User: How does a small helical protein grip a surface where greasy side chains sit among arginines, a histidine and a serine? Oily contacts need a close fit, while the charges need partners. Here are the two chains to start from.
Target sequence: MLEQAEVTTAFLRAISHPARLVILCRLAEGPANVGDLEAFTGLPQAEVSKHLARLRADGLVAAERLGRARTYALTDMRASRIMRTLYCEFCAPESDQLV
Starting binder sequence: SSELERLKKEAKKIVKAGDEEAALKLVEEMAKSKAFKQTHPELFGGMSEKQLRAVLTIVLFAIMALHAAGKEEDVDEDIDDLFNN

Here is the predicted structure of the unmutated complex.
């Protein structure tokens, strides 16, 4: 009960910034490395890494080593389902000029 | 710019008041604002107005929800981050 309330607060806090919201939307499609997230958001590596560190600290994102690359993925199935719904409506790439 | 400062001041007021109707109106105005889109040109430049409106609605209402629940420590800082680089 208390742990679930803390996860909900962490999720709301994470989506309280446009950059983090967009990162979460991309991770809802599946795991991604920092380079994938740079391309998706248009933000520099340092900024993406800073937001990932905050998401990891809040327990919403985990990093795994797949070969030589560090891959990030959502850790919460409920957050993943919410983000997939939002992704379909709001965050999906609309145009080729985005990438 | 005076447009950005007006929008920022309105956002802080609306969030603290919990005025959902005003928040939706503000989001529509922000999504159409060239001055606002220039705050994060790389991130917002790839979004349609509909996408930007959706993103801003989610962000602003998340801040409002945290504030209403007593979980948000600094609404002013959150709004400043939204309007600053």
């Amino acid at each position: 009960m208390l742990e679930q309330a803390e996860v909900t607060t962490a999720f709301l806090r994470a989506i309280s910034h446009p950059a983090r919201l967009v990162i979460l939307c991309r991770l809802a499609e599946g795991p991604a490395n920092v380079g994938d997230l740079e391309a998706f958001t248009g933000l520099p590596q340092a900024e993406v890494s800073k937001h990932l560190a905050r998401l990891r600290a809040d327990g919403l994102v985990a990093a795994e080593r797949l070969g030589r690359a560090r891959t990030y993925a959502l850790t919460d199935m409920r957050a993943s389902r919410i983000m997939r719904t939002l992704y379909c409506e709001f965050c999906a790439p609309e145009s080729d000029q985005l990438v | 710019s005076s447009e950005l400062e007006r929008l920022k001041k309105e956002a802080k007021k609306i969030v603290k008041a919990g005025d959902e109707e005003a928040a939706l109106k503000l989001v529509e105005e922000m999504a159409k604002s060239k001055a606002f889109k220039q705050t994060h040109p790389e991130l917002f430049g790839g979004m349609s107005e509909k996408q930007l409106r959706a993103v801003l609605t989610i962000v602003l209402f998340a801040i409002m929800a945290l504030h209403a629940a007593g979980k948000e420590e600094d609404v002013d800082e959150d709004i400043d981050d939204l309007f600053n680089n």
What is the target, and how does this binder begin?

Advisor: The target is an ArsR-family transcriptional regulator from Rhodobacter sp. SW2, a family best known for DNA-binding repressors, and the chain shown may be one domain of it. Everything here, structures and outcomes alike, is computed; the binding effects are plausible but unmeasured. In the model, the binder lays helices 3 and 4 across the target's oily strip, which includes L12, I15, P18, L21, V22 and F90. Binder L43 sits against P18, A19, V22 and T41, and binder V55, I58 and V59 continue along the strip. Target R13, R20 and R54 supply positive charge nearby. This starting design is the first baseline.

User: Trial 1 makes K25A in the binder's helix 2. Does trimming that lysine matter?

Advisor: K25A is expected to make almost no difference, so the baseline stays. Neither the lysine nor the alanine has a steady contact with the target, which probably explains the flat result. Elsewhere, the backbone of binder D81 picks up a hydrogen bond to target H17, without visible benefit.

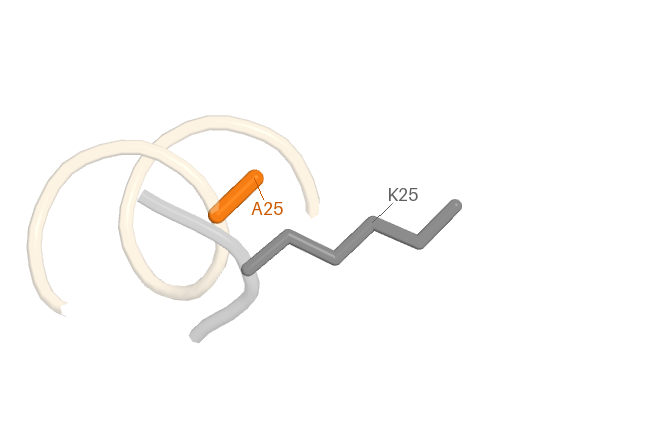
K25A on the binder, with the old side chain in gray and the new one in orange; no target residue, which would be blue, is close enough to be drawn. Throughout, dashed lines are the polar contacts of just the one model drawn; a bond that most other predictions lack is treated as absent in the text.

User: Trial 2 pairs V59T with A62E, both in helix 4. What happens?

Advisor: The pair is expected to hurt badly, and the baseline is kept. V59 had been lying against target S16, H17 and P18, and A62 against I15. With threonine and glutamate there, the model finds no dependable placement for the binder. A likely reason is that polar and charged groups suit this oily stretch poorly, though the trial can't say which mutation matters more.

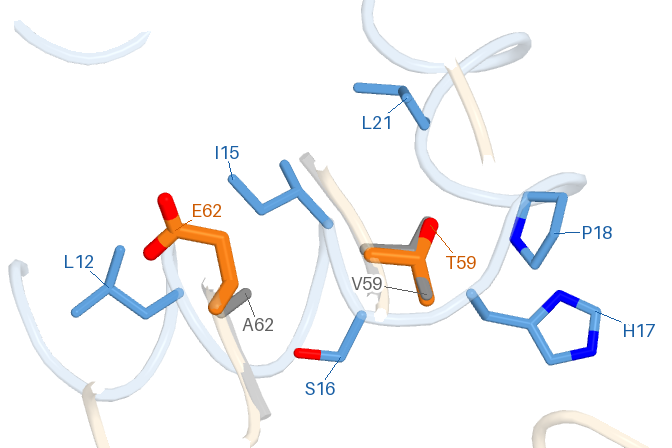
V59T and A62E beside target L12, I15, S16, H17, P18 and L21.

User: Trial 3 is L82R, in helix 5. Is a long, charged side chain acceptable there?

Advisor: It is expected to be about neutral, so the baseline doesn't change. L82 touched only target P18. R82 reaches S16, H17 and P18 and hydrogen-bonds to S16, both to its backbone and to its side chain. It also comes near target R20, and that like charge may cancel what the new bonds offer.

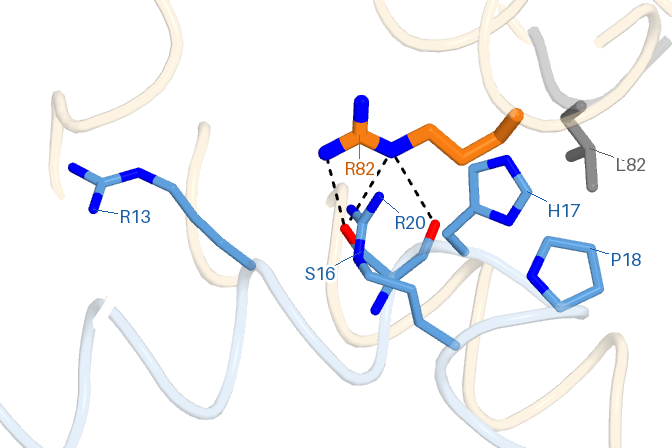
L82R beside target R13, S16, H17, P18 and R20.

User: Trial 4 combines L43H in helix 3, V59A in helix 4 and K71R in the loop before helix 5. And the result?

Advisor: A large loss is expected, and the baseline stands. Binder L43 had filled a spot between target P18, A19, V22 and T41; V59 covered S16, H17 and P18; K71 touched T9 and hydrogen-bonded to R13 through its backbone. None of this survives as a reliable interface. Losing oily surface at 43 and 59 together is a plausible cause, but the three mutations can't be separated.

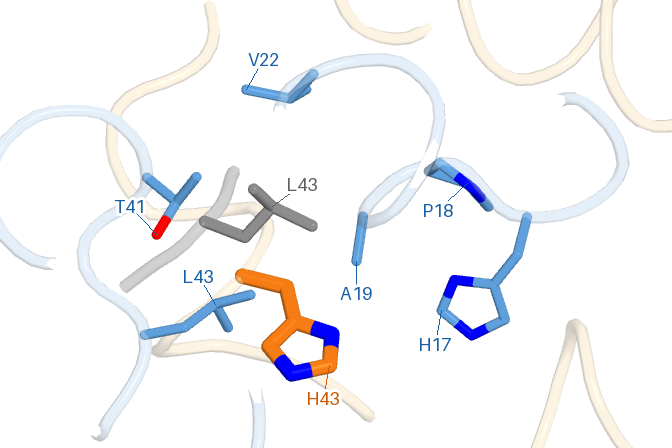
L43H beside target H17, P18, A19, V22, T41 and L43.

User: Trial 5 makes I63L in helix 4 and K71E in the loop. How does it compare?

Advisor: This pair is expected to help, and it becomes the new baseline. L63 rests more firmly on target S16 than I63 did. E71 keeps only a light touch on T9 and gives up the backbone hydrogen bond to R13. Elsewhere, binder H40 bonds to target E47, A65 meets L12 and D74 meets R13. Swapping a positive charge for a negative one near R13 may contribute, but I63L could matter as much.

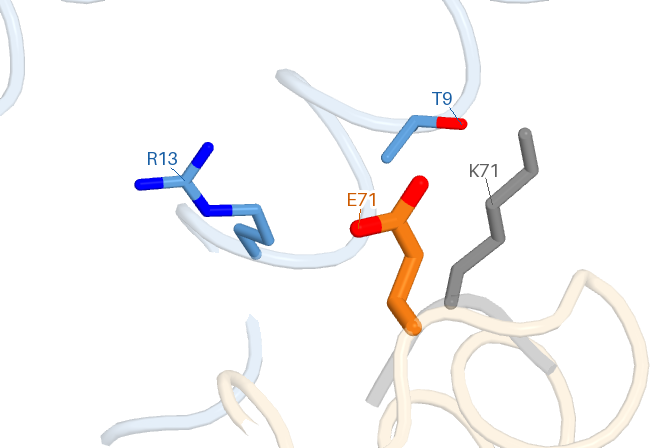
K71E beside target T9 and R13.

User: Trial 6 repeats K25A on this new baseline. Does the background change anything?

Advisor: No real change is expected, and the baseline remains. Position 25 still has no steady target contact with either side chain, consistent with a site that has little say in binding.

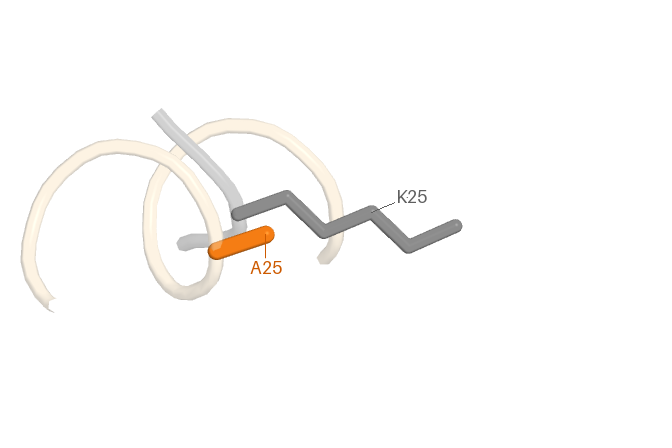
K25A on the updated binder, with no target residue close enough to be drawn.

User: Trial 7 brings A54I in helix 4, E71G in the loop and D78F in helix 5. What do the predictions say?

Advisor: They expect it to hurt severely, so the baseline holds. A54 had sat against target F90, E71 had grazed T9, and D78 had hydrogen-bonded to S16 and formed a salt bridge with R54. The variant has no trustworthy bound arrangement. Phenylalanine can't replace the charge of D78, which may be part of the problem; the shares of A54I and E71G are unknown.

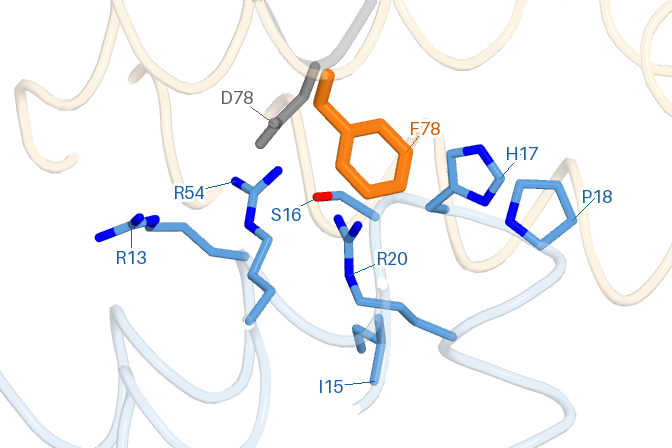
D78F, laid onto the earlier design's placement, beside target R13, I15, S16, H17, P18, R20 and R54.

User: Trial 8 is G45S, at the end of helix 3. Does it register?

Advisor: Hardly: G45S is expected to leave binding about where it was, and the baseline is unchanged. Neither glycine nor serine makes a steady contact with the target, so a small polar addition probably has nothing to act on.

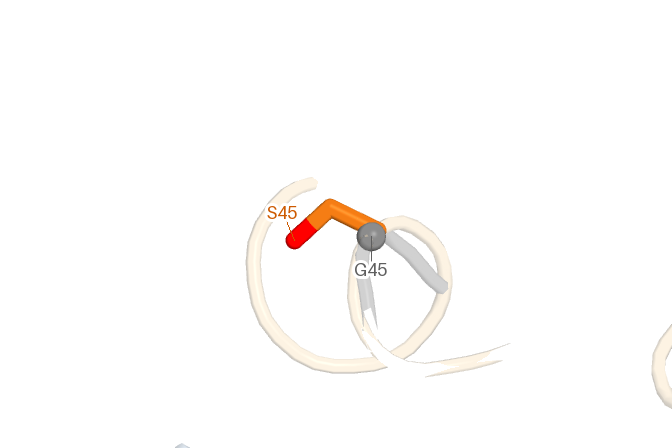
G45S on the binder, with no target residue close enough to be drawn.

User: Trial 9 changes E42I and F44L in helix 3, plus V55F in helix 4. Where does that lead?

Advisor: To a large expected loss; the baseline stays. E42 had met target G42, F44 had met P18, and V55 had nestled against P18 and L21. Afterward the model can't place the binder with any certainty. The larger ring at 55 may not fit the space valine filled, but E42I and F44L are equally open suspects.

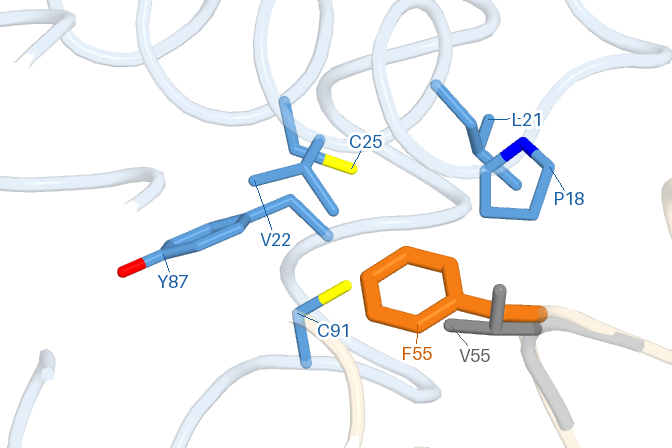
V55F beside target P18, L21, V22, C25, Y87 and C91.

User: Trial 10 makes F44K, E71A and D78V. Is this set any different?

Advisor: It is expected to hurt, plainly but less than the worst sets, and the baseline is kept. K44 loses the contact with target P18, A71 loses the touch on T9, and V78 only skims R13 and S16, without D78's hydrogen bond or its salt bridge to R54. Binder E42 shifts to P18 and hydrogen-bonds to the backbone of A19, apparently too little to compensate. Removing two acids near target arginines is a reasonable suspect, with F44K unresolved.

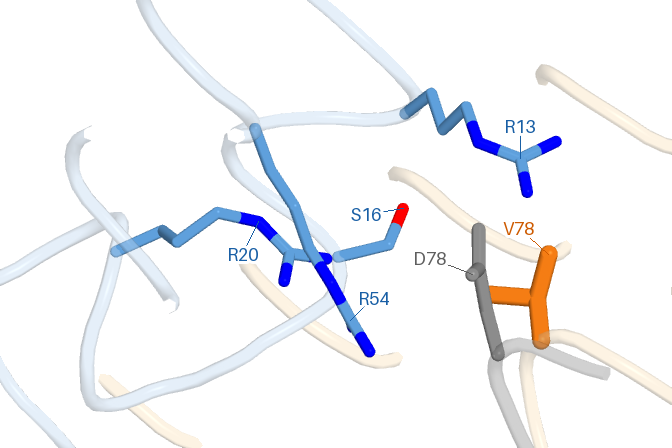
D78V beside target R13, S16, R20 and R54.

User: Trial 11 is gentler chemistry: E42D and I58L. Does it pass?

Advisor: It doesn't: the pair is expected to hurt, and the baseline stays. D42 keeps the contact with target G42, and L58 touches I15, L21, L86 and F90 where I58 touched only L21. More contact comes with a poorer prediction, so the contacts don't explain this one.

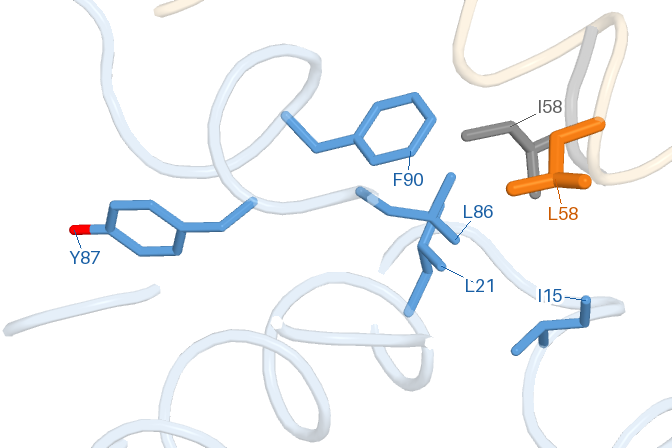
I58L beside target I15, L21, L86, Y87 and F90.

User: Trial 12 has L43M, V59F and D78E. Each keeps the general character of its side chain. Is that enough?

Advisor: It isn't; a large loss is expected, and the baseline stands. The original leucine, valine and aspartate had held the P18–A19–V22–T41 patch, the S16–H17–P18 stretch, and S16 with R54. With all three altered, no clear interface is predicted. Changes of size may upset a close fit, but no single mutation can be blamed.

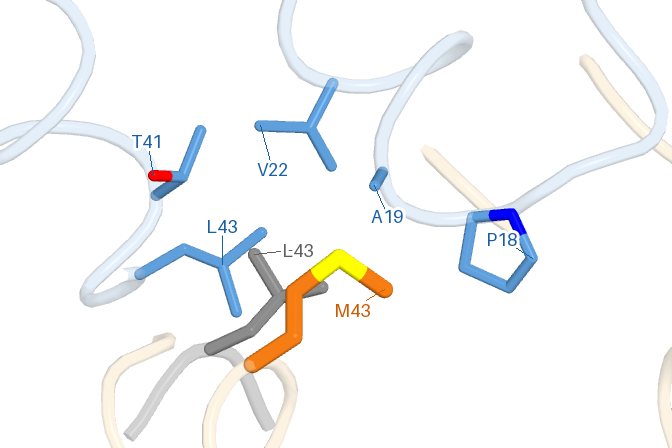
L43M beside target P18, A19, V22, T41 and L43.

User: Trial 13 tests V55K alone, in the middle of helix 4. What does lysine do there?

Advisor: It is expected to hurt badly, and the baseline remains. V55 lay on target P18 and L21; K55 leaves P18 and lies along L21 and V22. A new salt bridge between binder E71 and target R13 doesn't rescue it. A charged group against oily side chains is the likely trouble, and here the loss belongs to one mutation.

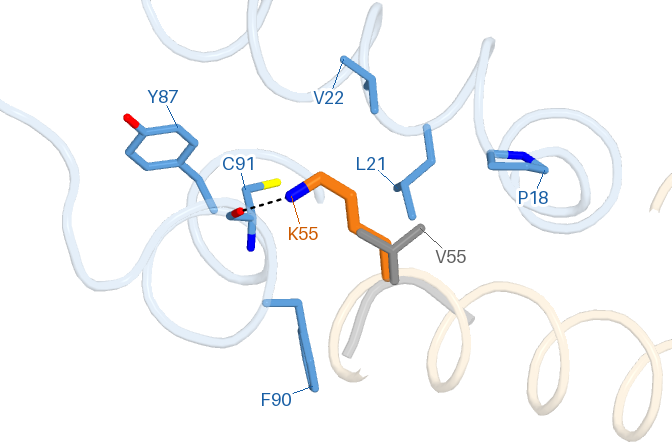
V55K beside target P18, L21, V22, Y87, F90 and C91.

User: Trial 14 pairs M47V, in a loop, with A65L in helix 4. More grease, or less?

Advisor: Whatever the balance, it is expected to hurt severely, so the baseline holds. V47 loses M47's faint touch on target V22, while L65 still meets L12, as A65 did. Binder E71, D78 and D81 even gain salt bridges to R13, R20 and K50. The listed contacts don't account for the drop; crowding by the larger leucine is only a possibility.

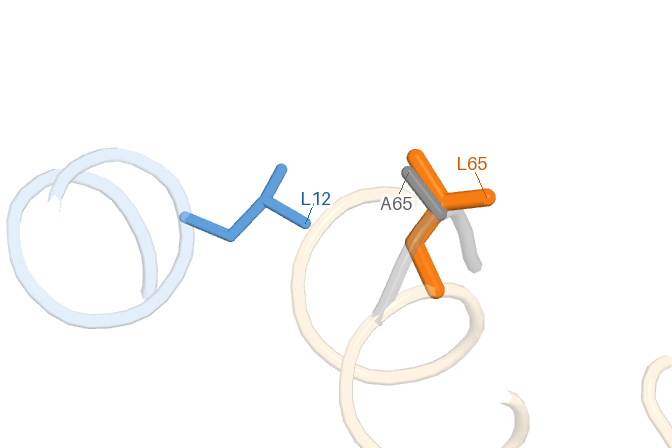
A65L beside target L12.

User: Trial 15 is L66I in helix 4. Does the leucine's shape matter?

Advisor: Apparently not much: little change is expected, and the baseline stays. L66 touches target T9, L12 and R13, and I66 keeps the last two. The side chains are equally oily and similar in size, which probably makes the swap tolerable.

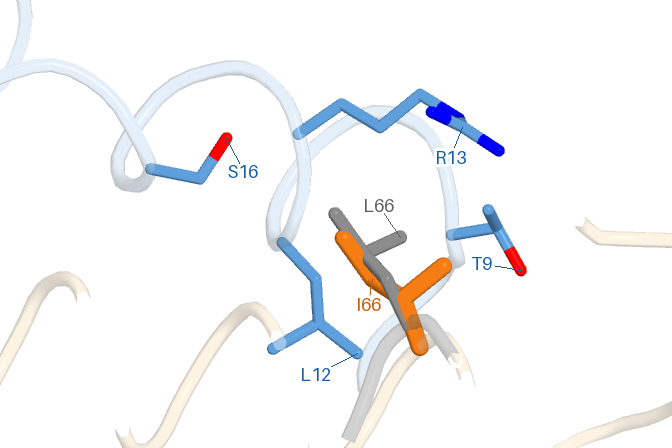
L66I beside target T9, L12, R13 and S16.

User: Trial 16 joins L43A to A65F. One side chain shrinks and the other grows. What follows?

Advisor: A severe loss is expected, and the baseline is kept. Binder L43 had covered target P18, A19, V22 and T41, and A65 had met L12. The altered pair gives no dependable docking. Alanine can't fill leucine's volume, a likely contributor, but A65F may do as much damage.

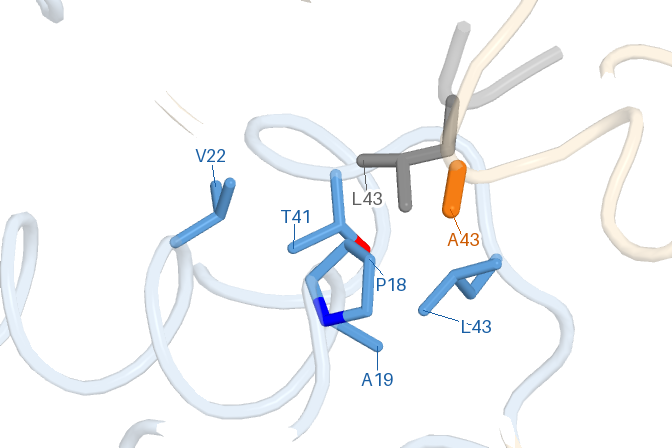
L43A, laid onto the earlier design's placement, beside target P18, A19, V22, T41 and L43.

User: Trial 17 is F61K, in helix 4. What does a charge do at that position?

Advisor: F61K is expected to help, and it becomes the new baseline. Neither side chain has a steady contact with the target, so the interface doesn't explain the gain. Lysine may simply suit a position off the interface better than a large oily ring.

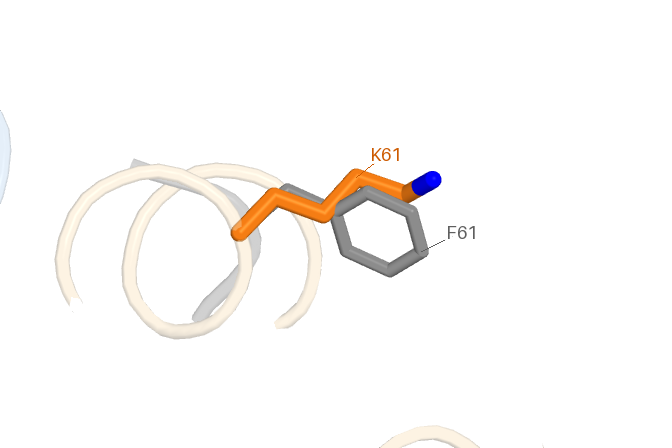
F61K on the binder, with no target residue close enough to be drawn.

User: Trial 18 makes Q51E, K61L and D81Y. How does this mix come out?

Advisor: About even with the baseline, which therefore stays. Q51's hydrogen bond to the backbone of target A92 gives way to faint E51 touches on C91 and P93. D81's salt bridge with R54 is replaced by Y81 lying on H17 and P18. Gains and losses may offset each other, and position 61 still touches nothing.

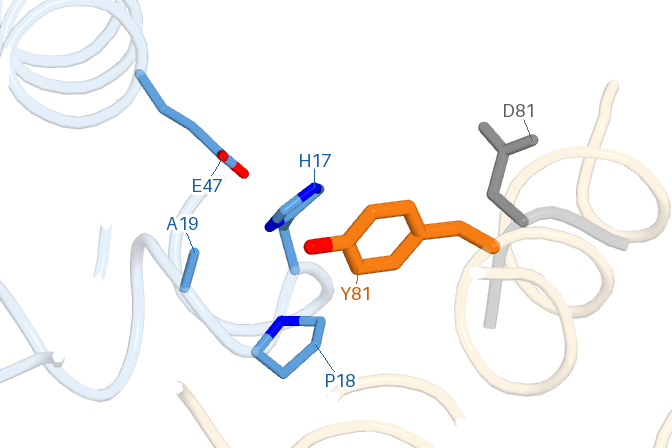
D81Y, with the old binder laid onto the new placement, beside target H17, P18, A19 and E47.

User: Trial 19 combines K25A with H40Y and P41K in helix 3. Where does it land?

Advisor: It is expected to help, and it replaces the baseline. H40 had touched target L43 and bonded to E47; Y40 instead covers H17 and P18. Position 41 has no steady contact before or after. The aromatic ring may suit H17 and P18, and K25A alone was flat twice, but P41K's share is untested.

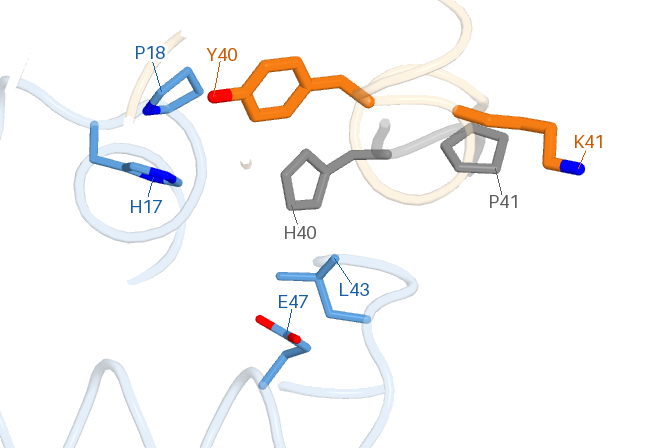
H40Y and P41K beside target H17, P18, L43 and E47.

User: Which design is the overall best, and what does this target want from a binder?

Advisor: The design from trial 19 is the overall best, predicted to be far better than the start. It carries K25A, H40Y, P41K, F61K, I63L and K71E.
Final binder sequence: SSELERLKKEAKKIVKAGDEEAALALVEEMAKSKAFKQTYKELFGGMSEKQLRAVLTIVLKALMALHAAGEEEDVDEDIDDLFNN

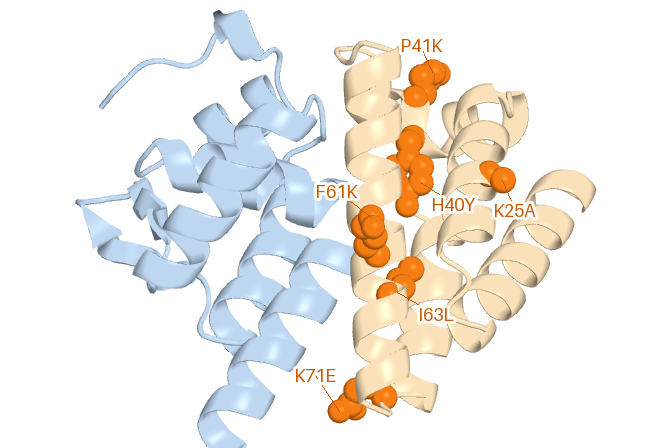
The whole final complex, with the target in pale blue, the binder in pale orange and the side chains that differ from the start as orange spheres.

The predictions favor an oily core of fitted size. Binder L43 belongs against target P18, A19, V22 and T41: histidine, methionine and alanine there all came with large losses, though always beside other mutations. V55 should stay oily, since lysine alone was costly. V59 is best left as valine, and A54, A62 and A65 as small alanines, but those lessons rest on combined trials. L66 tolerates isoleucine, and L82 tolerates arginine.

Around that core, acids suit the target's arginines. In the final model, binder D74, E77 and D78 all pair with target R13. Every replacement of D78 fared worse, even glutamate, but never alone. E71 looks preferable to lysine, with the same doubt. An aromatic at 40 appears to suit H17 and P18, and off the interface, lysine at 61 improves on phenylalanine. What to avoid is charge pressed into the oily strip, extra bulk where alanine fits, and the loss of acids facing arginine.